Researcher: The target is the bacterial phosphocarrier protein NPr, and the site is a mostly helical patch with adjoining loop residues. The binder is a nanobody.

Target sequence: MQSFEYSITDDLGIHARPAGMLVRLAMNYKSEQTIARKDNSAPVSLKRIFTVMGLGVKCGDSVIISAEGEDEEQAINALQDFFRQSL

Starting nanobody: QVQLVESGGGVVQPGRSLRLSCAASGFTIDPYEDGWYRQAPGKQRELVASIAAGSDDTNYADSVKGRFTISRDNSKNTMYLQMNSLKPEDTAVYYCATWVYTSRSQAVYWGQGTQVTVSS

Backbone model:
Amino acid sequence: MQSFEYSITDDLGIHARPAGMLVRLAMNYKSEQTIARKDNSAPVSLKRIFTVMGLGVKCGDSVIISAEGEDEEQAINALQDFFRQSL
Amino acid sequence: QVQLVESGGGVVQPGRSLRLSCAASGFTIDPYEDGWYRQAPGKQRELVASIAAGSDDTNYADSVKGRFTISRDNSKNTMYLQMNSLKPEDTAVYYCATWVYTSRSQAVYWGQGTQVTVSS
Repeated sequence: MQSFEYSITDDLGIHARPAGMLVRLAMNYKSEQTIARKDNSAPVSLKRIFTVMGLGVKCGDSVIISAEGEDEEQAINALQDFFRQSL
Repeated sequence: QVQLVESGGGVVQPGRSLRLSCAASGFTIDPYEDGWYRQAPGKQRELVASIAAGSDDTNYADSVKGRFTISRDNSKNTMYLQMNSLKPEDTAVYYCATWVYTSRSQAVYWGQGTQVTVSS
């Protein structure tokens, strides 16, 4: 399992457009990928767009992204690049 | 253009049930995920329930777990929210949503909302 923490810089947080792009990216990998709010939530699958959006992540909030599986290194690197570029 | 139309809202007493429907119209679509959100006055919109296409995996907010059931009838291109044992805190506008993904694009579509009021 690999993971990273990220603090959201997008003024609208993880809203529908970046959420859809994020989930579409996650679907390219066989690994199980999760997102959690750092402060108080259980991890949810990055392949479930409405549960990702349901976390209510806003600008300035921190999240923990995890990937576990045979392609976990490739998945985590792609996710980290996506967050840095888009969120 | 995909349109989502909710129906089934209304005013009911505590302890009663309602069934919300959300019909998609326009071209036939194959959604990847369907969901119900609600927004009470002065509060943020919150996820109530979701269902992943093909796997029947569901997710529910803790406040509705055991009382609400999300389902989908693909033959009618319609999703449902069965709401049992309604409480005053369930009072909100309920919105259906669907996520559609094609090789060229992705989009979330929202309904216009239906009011549910639970009061004695």

How do they meet?

Modeller: Every structure and binding effect here is a prediction, not a measurement. Numbering is sequential along each chain and follows no antibody scheme. The nanobody's CDR1 and CDR2 loops meet target Arg48, while framework residues join CDR1 and CDR3 around target Phe50. CDR3 also covers the target's helical face from Ala16 to Met27.

Researcher: What does Ser103Arg in CDR3 do?

Modeller: It ranks about the same, so the start remains the running best. Ser103 hydrogen-bonds through its backbone to target Arg24, whereas arginine finds no lasting contact. That bond appears dispensable.

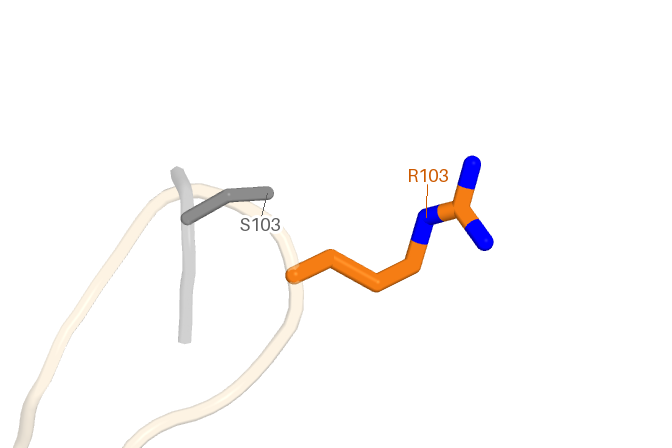
Ser103Arg, with the old binder laid onto the new pose and no target residue near enough to draw; close-ups show old side chains gray, new ones orange and target residues blue. Only one of the repeated predictions is pictured each time, with dashes for its possible hydrogen bonds; the text goes by what most predictions agree on, which may be fewer bonds.

Researcher: And Thr58Trp in CDR2 with Trp99Ile in CDR3?

Modeller: This candidate ranks far worse and is dropped. Thr58 only grazes target Arg48, but Trp99 lies against target Gly20, Val23, Met27, Ile49 and Phe50. Isoleucine may be too small to cover that surface, though the candidate has no reliable pose and either change could be responsible.

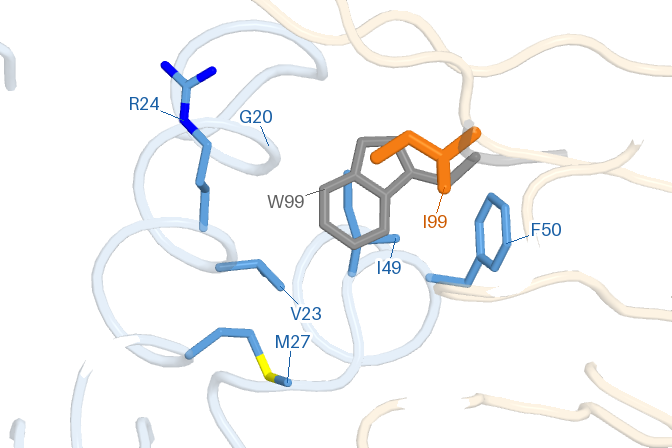
Trp99Ile among target Gly20, Val23, Arg24, Met27, Ile49 and Phe50.

Researcher: What about Asp34Leu in CDR1 and Ile51Tyr in CDR2?

Modeller: Computed binding is essentially unchanged, and neither is kept. Before and after, these positions only brush target Phe50 and Arg48, respectively. Nearby gains and losses may cancel: binder Leu47, for instance, trades packing against target Thr51 for target Gly54.

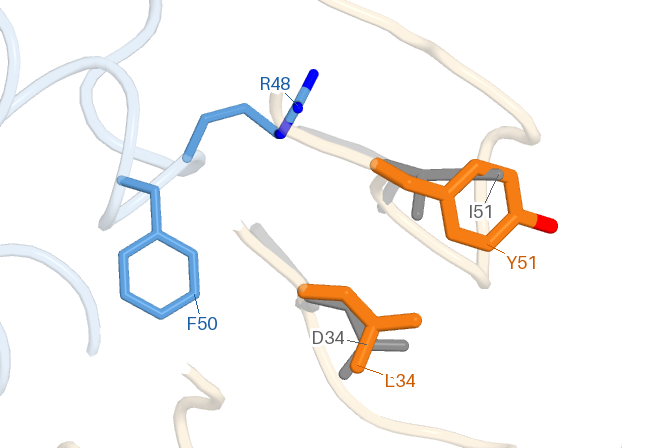
Asp34Leu and Ile51Tyr with target Arg48 and Phe50.

Researcher: How do Glu33Leu and Gly35Tyr in CDR1 fare with Ser105Trp in CDR3?

Modeller: They are expected to hurt greatly and are discarded. Glu33 forms a salt bridge with target Arg48 and a hydrogen bond to the backbone of target Ile49, and leucine's side chain can make neither. The other changes add bulk near target Phe50 and Arg24. No dependable pose emerges, and the causes cannot be separated.

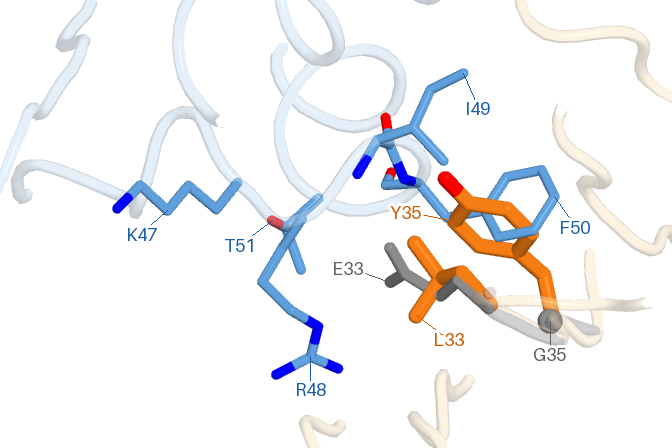
Glu33Leu and Gly35Tyr laid onto the earlier design's pose, near target Arg48, Ile49 and Phe50.

Researcher: What happens with Ala97Leu and Trp99Phe, both in CDR3?

Modeller: The pair is predicted to bind far better and becomes the running best. Leucine offers target Phe50 more hydrophobic surface than alanine does. Phe99 gives up target Met27 but still covers Gly20, Val23, Ile49 and Phe50. Elsewhere, binder Tyr37 gains a hydrogen bond to the backbone of target Gly54, and binder Asn59 gains one to target Arg48. One side chain growing as the other shrinks may improve the fit, but neither earns the credit alone.

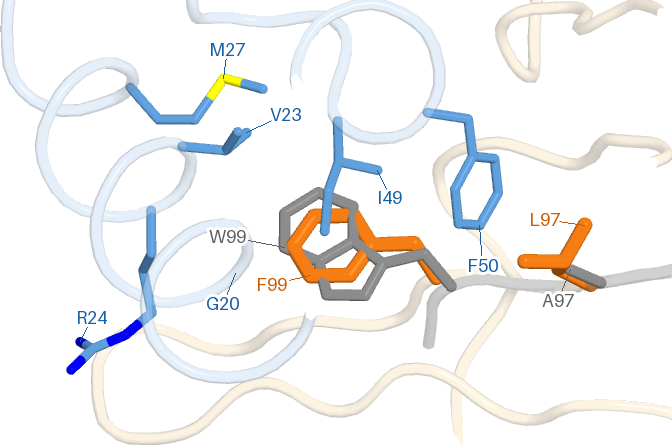
Trp99Phe and Ala97Leu with target residues including Val23, Met27, Ile49 and Phe50.

Researcher: From there, what of Phe99Trp, Tyr101Arg and Gln106Ser in CDR3?

Modeller: The candidate ranks about level, so the running best stands. Tryptophan reaches target Arg24 and Met27, while Arg101 loses the tyrosine's packing against both, and Ser106 loses the glutamine's hydrogen bond to target Arg24. These effects may offset one another.

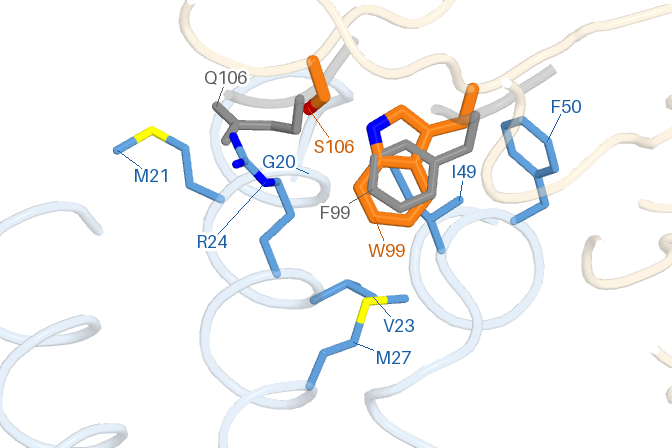
Phe99Trp and Gln106Ser with target residues including Gly20, Met21, Arg24 and Met27.

Researcher: And Asp57Thr alone, in CDR2?

Modeller: Computed binding goes down, so aspartate stays. Threonine keeps the backbone hydrogen bond to target Arg48 but, being neutral, loses the salt bridge. Binder Asn59 also loses its hydrogen bonds to target Arg48 and Thr51, so the cost may come from this wider polar network.

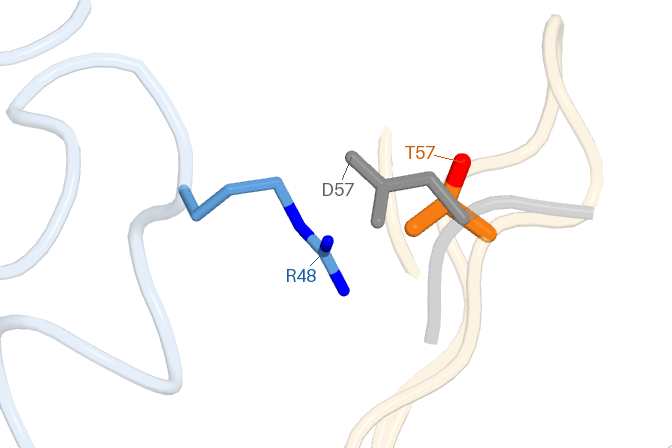
Asp57Thr beside target Arg48.

Researcher: What follows from Glu33Thr in CDR1 and Arg104Asp in CDR3?

Modeller: They rank far worse and are not kept. The candidate cannot be placed reliably on the target. Arg104 hardly meets target Arg24, so losing Glu33's salt bridge to target Arg48 seems the likelier cause, although the charge reversal could contribute.

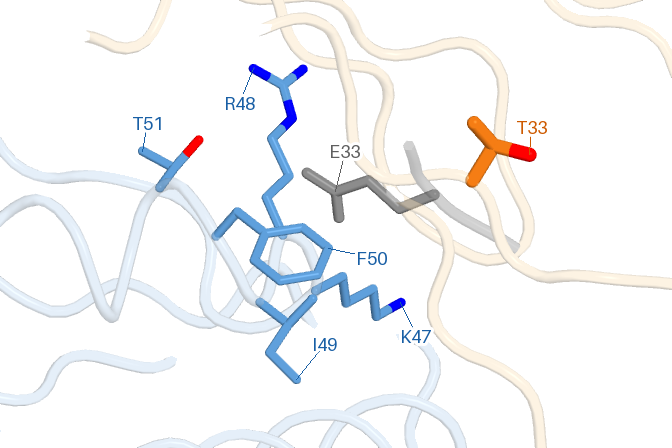
Glu33Thr with target Lys47, Arg48, Ile49, Phe50 and Thr51.

Researcher: How does Phe99Leu in CDR3 do by itself?

Modeller: It is predicted to bind far worse, and phenylalanine stays. The ring spans target Gly20, Val23, Ile49 and Phe50, while leucine yields no trustworthy pose. Hydrophobicity alone seems insufficient, and this patch probably needs a broad, flat aromatic face.

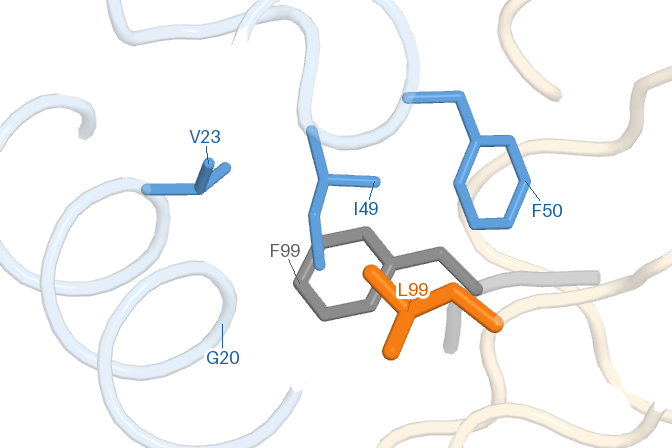
Phe99Leu among target Gly20, Val23, Ile49 and Phe50.

Researcher: What about Tyr32Ile in CDR1?

Modeller: That change is expected to hurt and is set aside. Tyrosine rests against target Met27, which isoleucine scarcely reaches. Hydrogen bonds from binder Asn59 to target Arg48 and from binder Ser103 to target Arg24 also disappear, so the cause need not be the local packing.

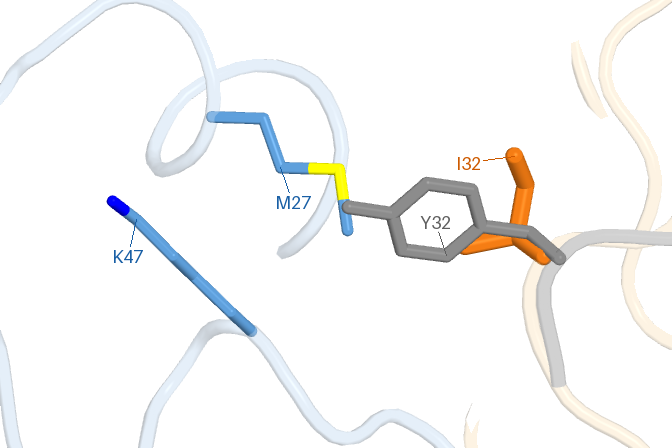
Tyr32Ile near target Met27 and Lys47.

Researcher: And Ser50Asp with Asp57Tyr, both in CDR2?

Modeller: The candidate ranks worse, leaving the running best in place. Both new side chains hydrogen-bond to target Thr51, and Tyr57 leans on target Arg48. However, the old residues' hydrogen bonds to that arginine vanish, along with Asp57's salt bridge. The new contacts apparently do not repay the loss.

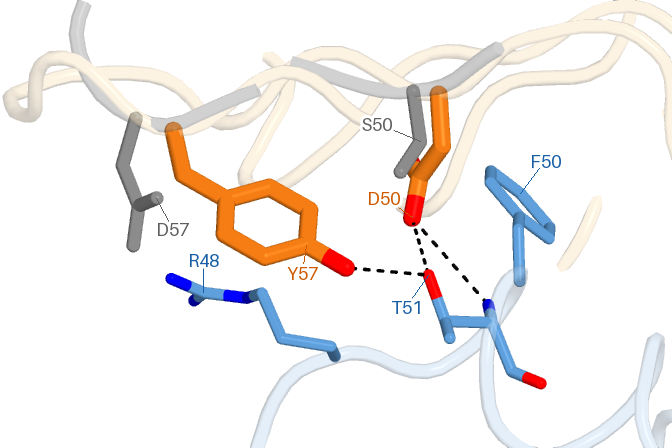
Ser50Asp and Asp57Tyr with target Arg48, Phe50 and Thr51.

Researcher: What do Ala52His in CDR2 and Thr98Ala in CDR3 give?

Modeller: Computed binding goes down, and both are dropped. Histidine lies against target Arg48 as alanine does, and binder position 98 stays at the fringe of target Phe50. Binder Asn59 loses its hydrogen bond to target Arg48, but the contacts offer no clear explanation.

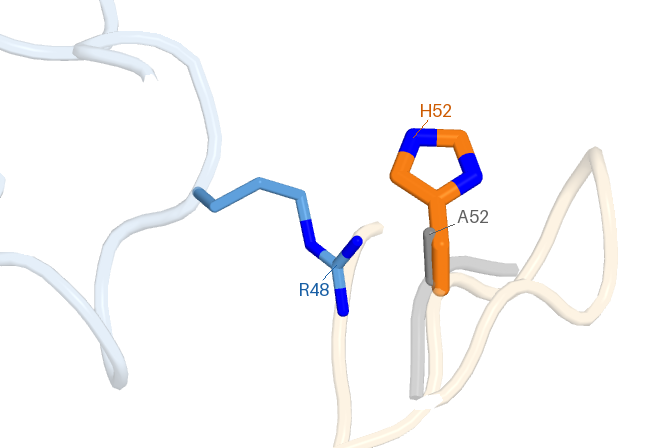
Ala52His beside target Arg48.

Researcher: And Ala52Thr on its own?

Modeller: It ranks better and is carried forward. Threonine also sits against target Arg48, and its small, branched side chain may fit more snugly than alanine without histidine's bulk. The same Asn59 bond is lost here, so that loss alone is unlikely to explain the previous candidate.

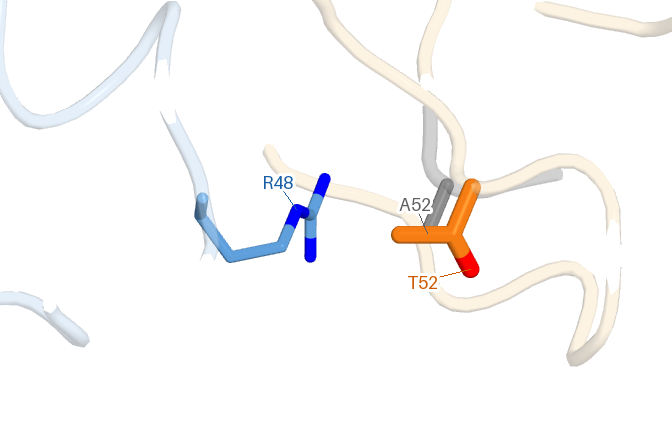
Ala52Thr beside target Arg48.

Researcher: How about Val100Ile, Thr102Ser and Arg104Thr in CDR3?

Modeller: Predicted binding holds about steady, and none is adopted. Binder position 100 has no persistent target contact either way, and the other two only skim target Arg24. This stretch seems tolerant of such changes.

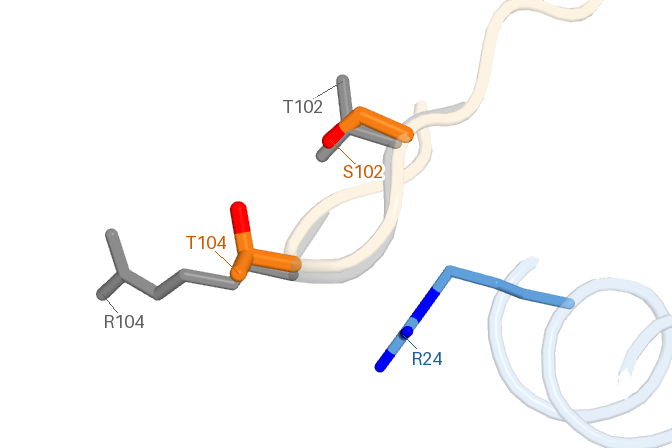
Thr102Ser and Arg104Thr near target Arg24.

Researcher: What does Gly35Val in CDR1 do?

Modeller: Computed binding goes down sharply, so glycine stays. Gly35 sits just within reach of target Phe50, and valine leaves no credible pose. A side chain here may crowd the target's ring or strain the nanobody's backbone, which would also fit the earlier candidate containing Gly35Tyr.

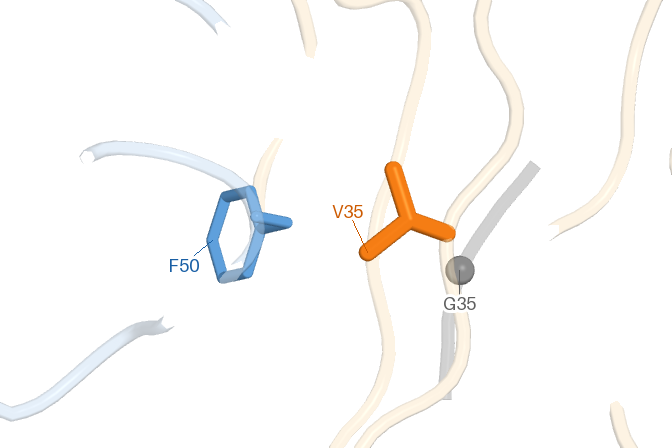
Gly35Val beside target Phe50.

Researcher: What about Glu33Asp, Gly54Arg and Phe99Trp, one in each CDR?

Modeller: Together they rank far worse and are discarded. Asp33 retains the salt bridge to target Arg48, binder Arg54 makes no stable contact, and Trp99 covers the hydrophobic patch. Yet binder Gln106 loses its packing against target Met21 and its hydrogen bond to target Arg24. A shorter acid and a larger ring might shift the fit, but the contacts do not explain so large a drop.

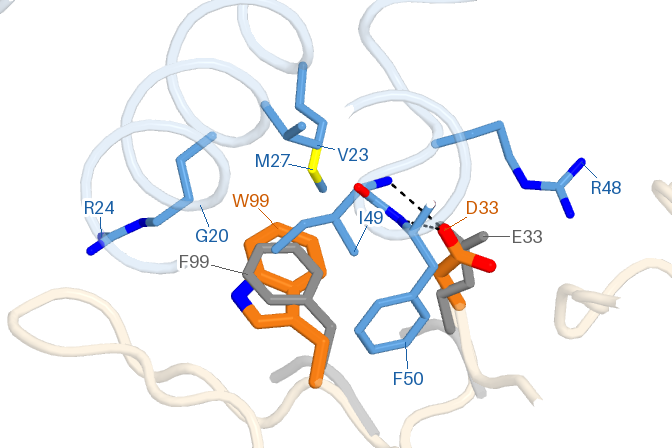
Phe99Trp and Glu33Asp with target residues including Val23, Arg24, Arg48 and Phe50.

Researcher: And Tyr32Ala in CDR1, Asp56Gly in CDR2 and Arg104Thr in CDR3?

Modeller: This candidate is predicted to bind better and becomes the running best. The contacts do not show why. Ala32 gives up the tyrosine's contacts with target Met27 and Lys47, binder position 56 still has no lasting contact, and position 104 remains marginal. Binder Asp57 even loses its salt bridge to target Arg48, so neither that bridge nor Tyr32 appears essential.

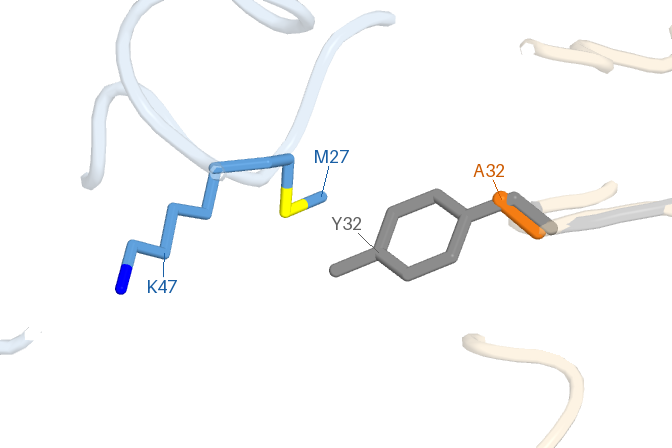
Tyr32Ala near target Met27 and Lys47.

Researcher: What comes of Ser50Gln in CDR2 with Leu97Phe and Tyr101Leu in CDR3?

Modeller: They are expected to hurt badly and are not kept. Binder Ser50 hydrogen-bonds to target Arg48 and, with Leu97, flanks target Phe50, so larger residues may overfill that space. Replacing Tyr101 may also cost packing against target Arg24 and Met27. Without a reliable pose, these remain guesses.

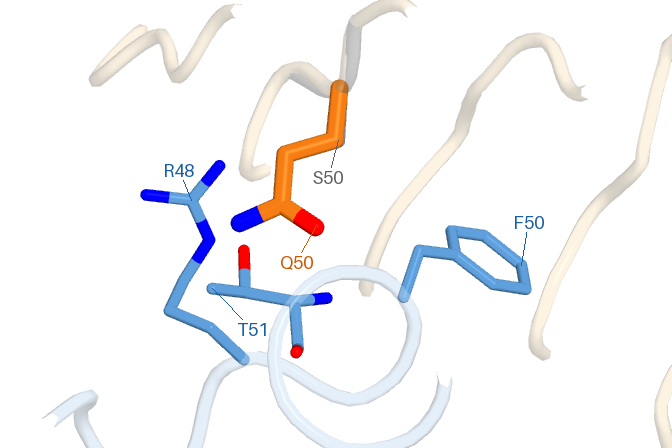
Ser50Gln laid onto the earlier design's pose, with target Arg48, Phe50 and Thr51.

Researcher: Which design is best overall?

Modeller: The one carrying Tyr32Ala, Ala52Thr, Asp56Gly, Ala97Leu, Trp99Phe and Arg104Thr. It ranks far better than the start, and its interface is predicted with confidence.

Final nanobody: QVQLVESGGGVVQPGRSLRLSCAASGFTIDPAEDGWYRQAPGKQRELVASITAGSGDTNYADSVKGRFTISRDNSKNTMYLQMNSLKPEDTAVYYCLTFVYTSTSQAVYWGQGTQVTVSS

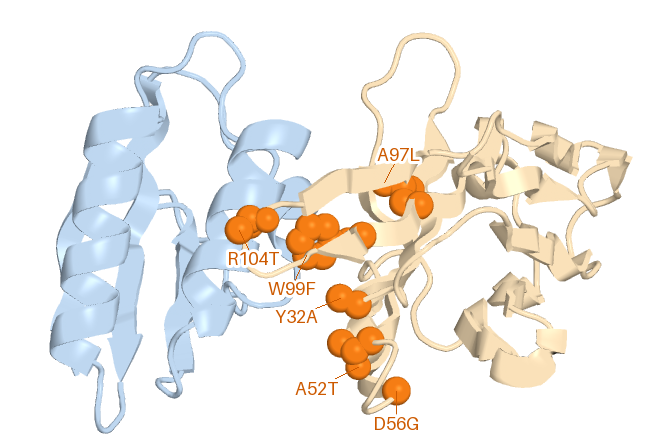
The whole final complex, with the target pale blue, the binder pale orange and side chains that differ from the start as orange spheres.

Researcher: What does this target want from a binder?

Modeller: The predictions favor a close hydrophobic fit around target Phe50, supplied by binder Leu47, Leu97, Phe99 and Val108, with Gly35 probably leaving room. Binder position 99 does best with an aromatic ring, which also covers target Gly20, Val23 and Ile49.

Around target Arg48, they favor binder Glu33 for the salt bridge, Ser50 and Asp57 for hydrogen bonds, and a compact Thr52 for packing. Binder Tyr37 hydrogen-bonds to the target's backbone, while Tyr101 and Gln106 engage the helix around target Arg24.

They argue against leucine at binder position 99, valine at 35, threonine at 57 and isoleucine at 32. Replacing Glu33 or enlarging binder Ser50 and Leu97 also looks risky, though that evidence comes only from combined changes.